Mutating a minibinder against bacterial GDP-mannose pyrophosphatase

The target is a bacterial GDP-mannose pyrophosphatase, or possibly one domain of it.

Target sequence: MRELRRSEVFDAGFFRVERVSLEGRASPVTLLRMPDWVMAVAVNPAGRFVLVRQHRFGIAAETVEPAGGLVDAGEAPAAAALRELGEETGYAGATAEPLGFTHPNPVLQDNRCHFFLVREAVQVGAPHADAEEVVAPVVMGRAEVEAALAEGRIAHALAELALRRALAVL

Starting binder sequence: GTEEKIERVIKIAIKMASNEVNPDVPVPKSLKFDDDDGLSINAKFEDDDDDDDDSVIIDIKIKYKKDGKKKEKDIKIKVKKKK

Predicted starting complex, target first:
Amino acid sequence: MRELRRSEVFDAGFFRVERVSLEGRASPVTLLRMPDWVMAVAVNPAGRFVLVRQHRFGIAAETVEPAGGLVDAGEAPAAAALRELGEETGYAGATAEPLGFTHPNPVLQDNRCHFFLVREAVQVGAPHADAEEVVAPVVMGRAEVEAALAEGRIAHALAELALRRALAVL
Amino acid sequence: GTEEKIERVIKIAIKMASNEVNPDVPVPKSLKFDDDDGLSINAKFEDDDDDDDDSVIIDIKIKYKKDGKKKEKDIKIKVKKKK
């Protein structure tokens, strides 16, 4: 479909709402423009997963997830993954091994979520959580992670996908 | 086992001190690893500005259990930073 018009109808800072008119379509489509996301599945030298417990405002509940966040302008996704891991957990690894990407919601969004495995992750500092967010590192064994997945206790869809992709190569 | 975990942590510490994979990431000041088997590794990183070659000193304290007894080992490593 050929694009005819595009207009921004709302700017929320970290995402924008746009309407796009397309040739052959009677009504415009509504799109969300967002930065790319990353998730870093970190595994320490003992084979345990370094995750974060945090409050997700959209469901008003705590979740357990890999460290992650937005890719900054001009930042490579692998660098973002290592940065977010450090900020949220205080852990670092030497490299971020790519586990591919997905589109979080291709119905509305054009962004990607990139997944990374960070092997041999070790604690190099304290987490630098935003004062407005409660983010706490949680270290879980492989069997505990597998049980959480099987029992539906990993609430975030991308977190589940990230963990399953990591488990497939561990 | 315990020896393999020690080797993995030391290898990571050396890679961090050398900036081998990502030279834009600063060398950390410290590194910590513990497991459920009584292994505890603490490393401290210090710039050795007395040398021409831009080196980092890693002081590593290892606490572990062997035959039910607590043991300690101290290791010092000098690592040259990569450009």

All structures and binding changes come from a model's prediction of each variant's interface, not from measurement.

The first candidate carries the binder mutations R8K, E20Y, S30N and F33Y, and it greatly underperforms the starting baseline in silico. In the baseline, R8 of the binder's first helix hydrogen-bonds to the backbone of target P45 and forms a salt bridge with target E120. F33, on the binder's first strand, rests against target N44, P45 and A46. The candidate cannot be placed reliably, so its contacts are unknown and no single mutation can be blamed.

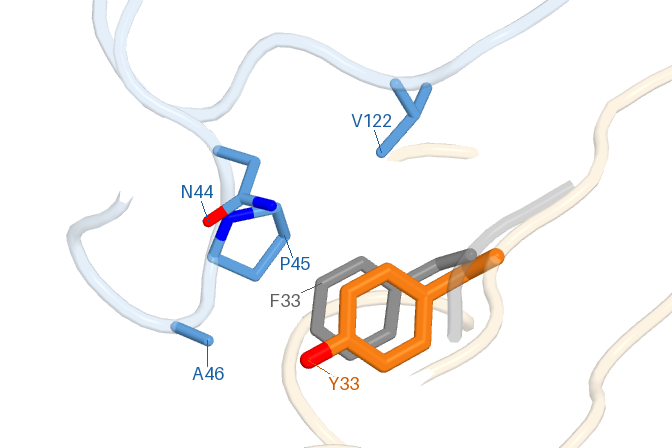
F33Y beside target N44, P45, A46 and V122, with the old side chain gray, the new one orange and target residues blue. The close-ups each come from a single predicted structure, whose polar contacts are dashed; some don't hold up in repeat predictions, and the text doesn't count them.

With D52K, predicted binding is essentially unchanged. Neither side chain makes steady target contact from this binder loop, which probably explains why reversing the charge matters so little. The mutation is not kept.

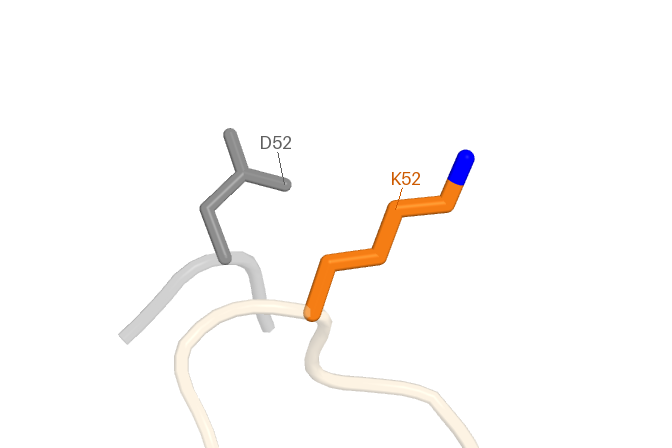
D52K, with no target residue near enough to draw.

Combining K5R, R8E, P28I and L31M is predicted to diminish binding severely. In the baseline, binder K5 meets target A46, while binder P28 and L31 lie against target V124. R8E would put a negative charge near target E120, a plausible source of repulsion, but no dependable complex emerges to check this.

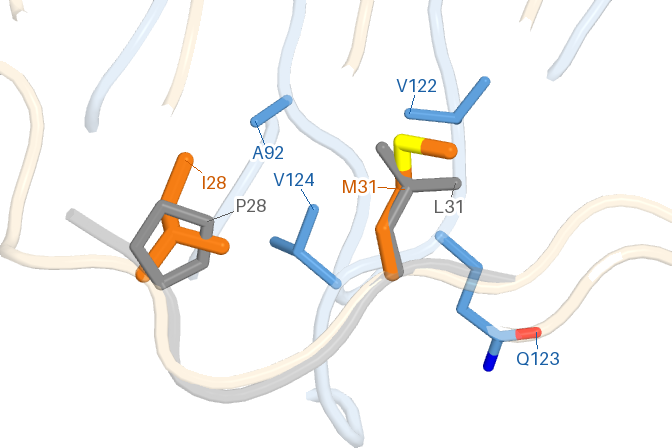
L31M and P28I with target A92, V122, Q123 and V124.

When F33Y is made alone, predicted affinity decreases sharply. Phenylalanine contacts target N44, P45 and A46, whereas tyrosine retains only P45. The rings differ by one hydroxyl, so this site apparently lacks room or a hydrogen-bond partner for it. This mutation could by itself account for the first candidate's result.

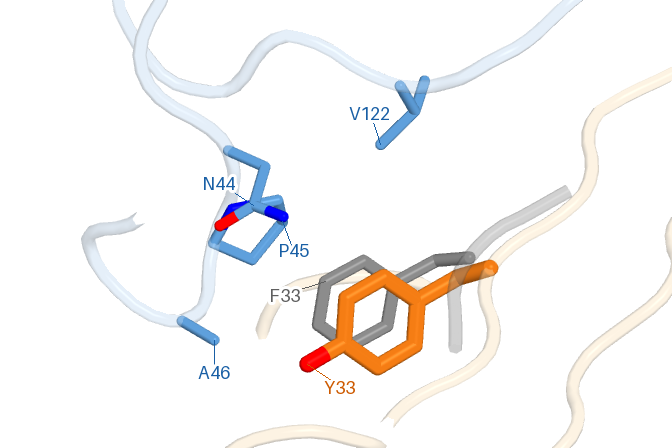
F33Y with target N44, P45, A46 and V122.

The pair M16L and N19G outperforms the baseline in silico and is carried forward. In the binder helix, M16 touches target A92 and V124; leucine keeps only A92, while binder I12 gains contact with target G93. Binder loop position 19 has no steady contact before or after. Leucine may seat the helix differently, or glycine may ease the turn after it, but their effects cannot be separated.

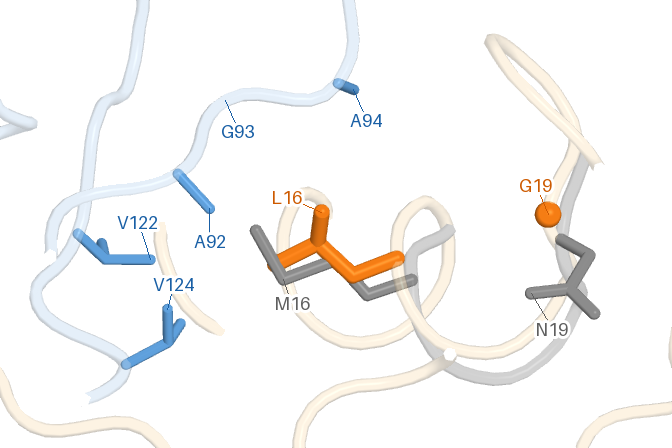
M16L and N19G with target A92, G93, A94, V122 and V124.

Next, I12T is predicted to boost binding, and it joins the baseline. Isoleucine at this helix position makes nonpolar contacts with target G93, A94 and V122. Threonine exchanges these for a hydrogen bond to the backbone of target E120. A smaller, polar side chain seems to suit a spot where the target's backbone is within reach.

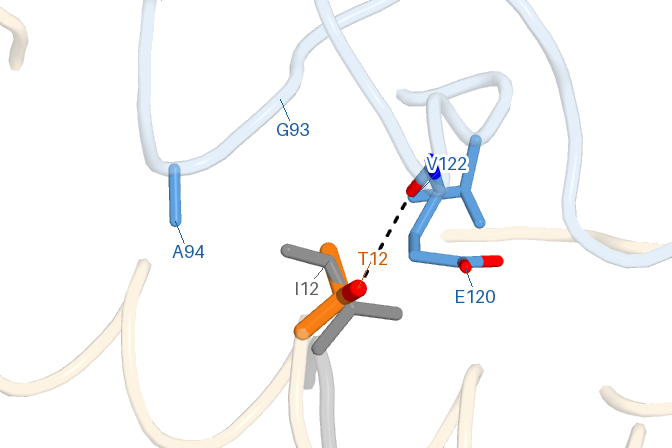
I12T with target G93, A94, E120 and V122.

V25Q leaves predicted affinity about level and is set aside. Neither residue engages the target steadily from this loop. Elsewhere, binder T12 gains contact with target A94 and binder V21 loses target T95, with no evident net effect.

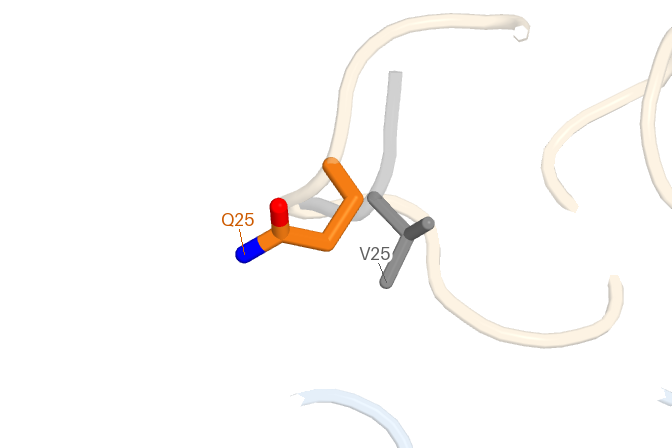
V25Q, with no target residue within drawing distance.

For the candidate bearing R8Q, L16Y, N22D and K32Y, predicted binding is greatly reduced. Glutamine cannot reproduce the salt bridge from binder R8 to target E120, and tyrosine may crowd the place where binder L16 meets target A92. Both ideas are inferences from the baseline, because the candidate's position on the target is uncertain.

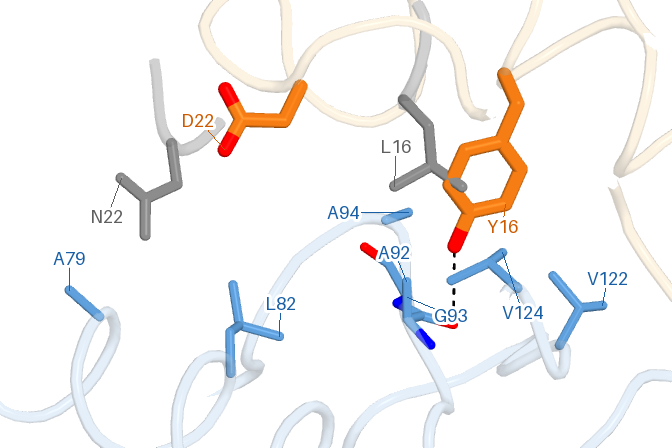
L16Y and N22D with target A79, L82, A92, G93, A94, V122 and V124.

With V21F, V25Q, S30H and K32F together, predicted affinity increases, and all four enter the baseline. In the binder loop, V21 reaches target A94 and T95; phenylalanine adds target A96 and the helical residues A78 and L82. On the binder strand, F32 preserves the backbone-to-backbone hydrogen bond with target Q123 and also lies against that residue. Binder Q25 and H30 only graze the target, and binder L16 gains target A94. Broader nonpolar contact is a reasonable explanation, although neither phenylalanine is tested alone.

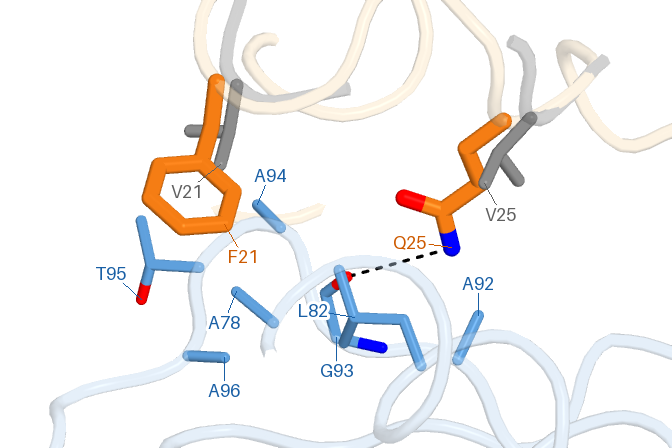
V21F and V25Q with target A78, L82 and A92 through A96.

After F21N and D36Y, predicted binding is about the same, so the baseline stands. Asparagine keeps only target T95 from the ring's contacts, and tyrosine loses the marginal contact of binder D36 with target R48. The contacts do not explain why so much loss costs so little, which cautions against crediting F21 alone for the preceding gain.

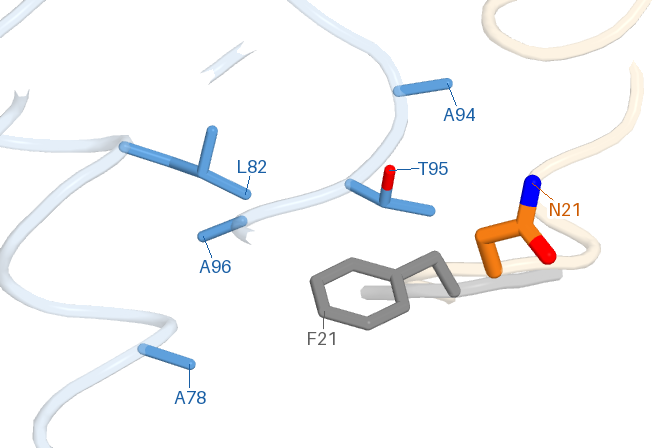
F21N with target A78, L82, A94, T95 and A96.

A candidate with N22A and H30K roughly matches the baseline in silico and is not adopted. Both binder positions only skim the target, before and after. Binder F21 also loses target A78 and L82, again suggesting that reaching those helical residues is dispensable.

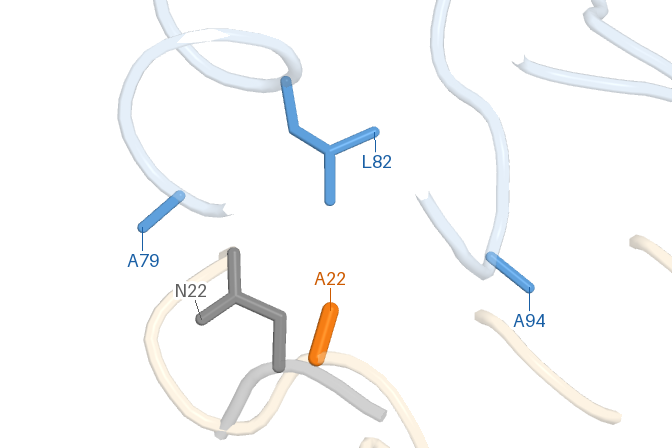
N22A with target A79, L82 and A94.

P28F makes no appreciable difference to predicted affinity, and proline stays. The larger loop residue keeps target V124 and adds target A92. However, binder T12 loses its hydrogen bond, and binder L16 and F21 lose target A94 and A78, respectively. Gains and losses may cancel, or these contacts may each contribute little.

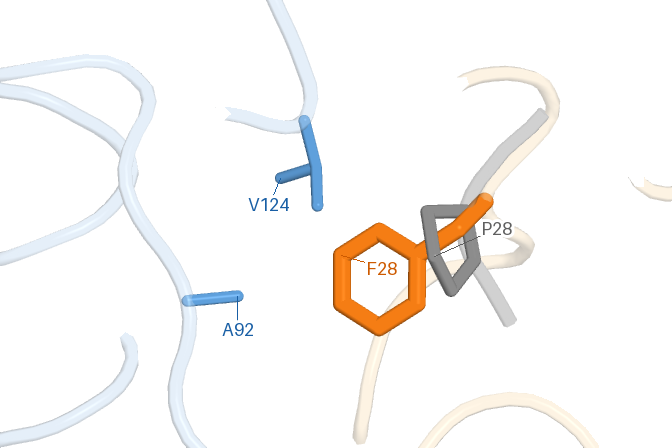
P28F with target A92 and V124.

Together, R8Q and K15G are predicted to diminish binding greatly. Glutamine still touches target E120 but loses the salt bridge and the hydrogen bond to target P45. Glycine removes the contact of binder K15 with target A94 and may loosen the helix, and the hydrogen bond from binder T12 also disappears. The loss of these polar links is a likely cause, though the two mutations are not separated.

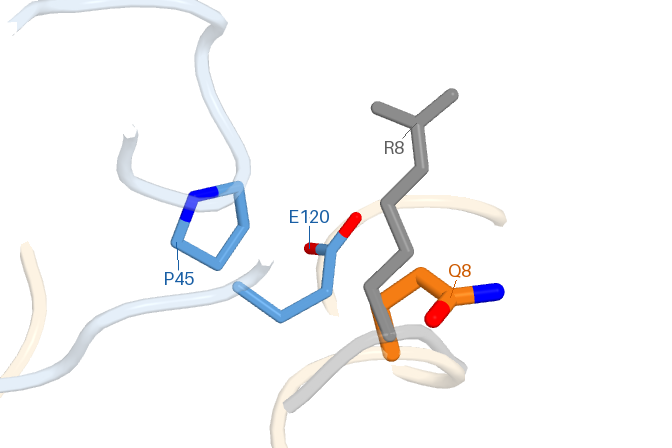
R8Q with target P45 and E120.

The combination K5M, V9F, F32H and D36E underperforms by a wide margin in silico. Binder V9 sits against target P45 in the baseline, so phenylalanine might crowd a loop that binder R8 and F33 also use. With no trustworthy arrangement of the complex, this remains conjecture.

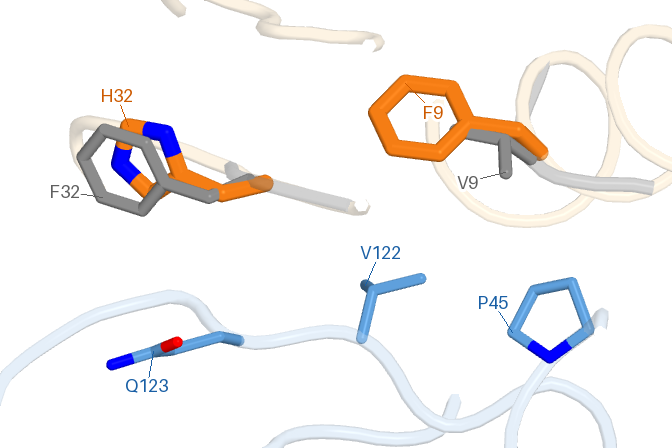
F32H and V9F, overlaid on the baseline pose, with target P45, V122 and Q123.

With K5Y, R8Y, F21Y and F32N, predicted affinity decreases steeply. The model finds no convincing placement, so the new contacts are unknown. Tyrosine cannot supply the charge that binder R8 offers target E120, and the result fits the earlier replacements of that arginine, each also accompanied by other mutations.

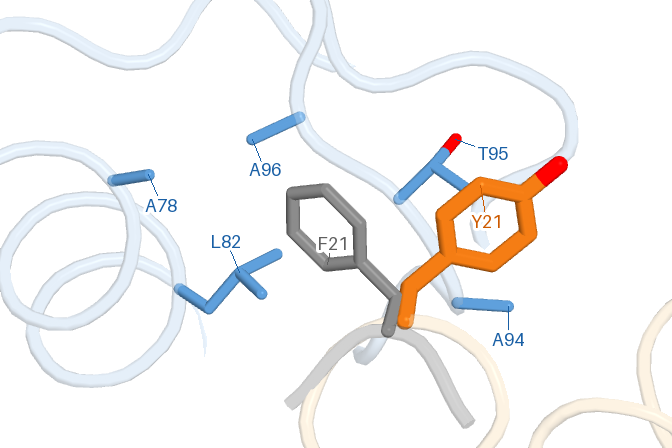
F21Y, overlaid on the baseline pose, with target A78, L82, A94, T95 and A96.

K5V, T12R, K15V and N22F leave predicted binding much reduced. Yet binder R12 hydrogen-bonds to the backbone of target A92, G93 and E120, binder V5 adds target P45, and binder F22 settles against target L82. In exchange, binder positions 15 and 16 lose their hold on target A94, binder L16 leaves target A92, and binder R8 fits less closely against target E120. The long arginine at position 12 may displace the helix; in any case, extra hydrogen bonds do not guarantee a better prediction.

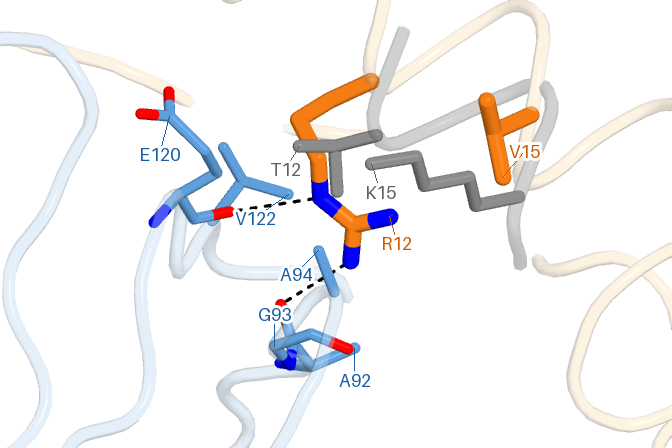
T12R and K15V with target A92, G93, A94, E120 and V122.

The best design overall carries I12T, M16L, N19G, V21F, V25Q, S30H and K32F. It far outperforms the starting binder in silico, and its interface is predicted with confidence.

Final binder sequence: GTEEKIERVIKTAIKLASGEFNPDQPVPKHLFFDDDDGLSINAKFEDDDDDDDDSVIIDIKIKYKKDGKKKEKDIKIKVKKKK

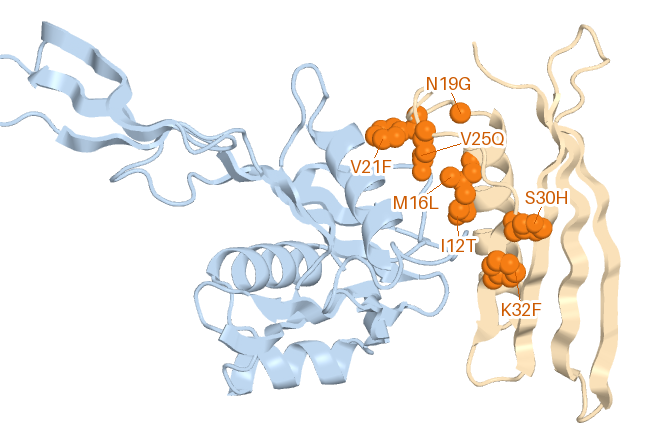
The final complex, with the target pale blue, the binder pale orange and side chains that differ from the start as orange spheres.

The predictions favor a binder that holds the target's P45 and A46 loop and its E120 to V124 stretch. At binder position 8 they favor arginine, which links target P45 and E120, and at 33 phenylalanine, where even tyrosine is costly. Position 12 does better with small, polar threonine than with isoleucine. The backbone at binder position 32 pairs with target Q123, and leucine at 16 and phenylalanine at 21 and 32 supply nonpolar contact, although their support comes from combined mutations and F21 appears replaceable.

Binder positions 25, 28 and 52 each tolerate the single mutation tested there, with little predicted gain. The changes the predictions discourage are a hydroxyl on the ring at 33 and, on evidence from combinations, replacing R8, adding bulk at 9, putting arginine at 12, or giving up the contact between binder K15 and target A94.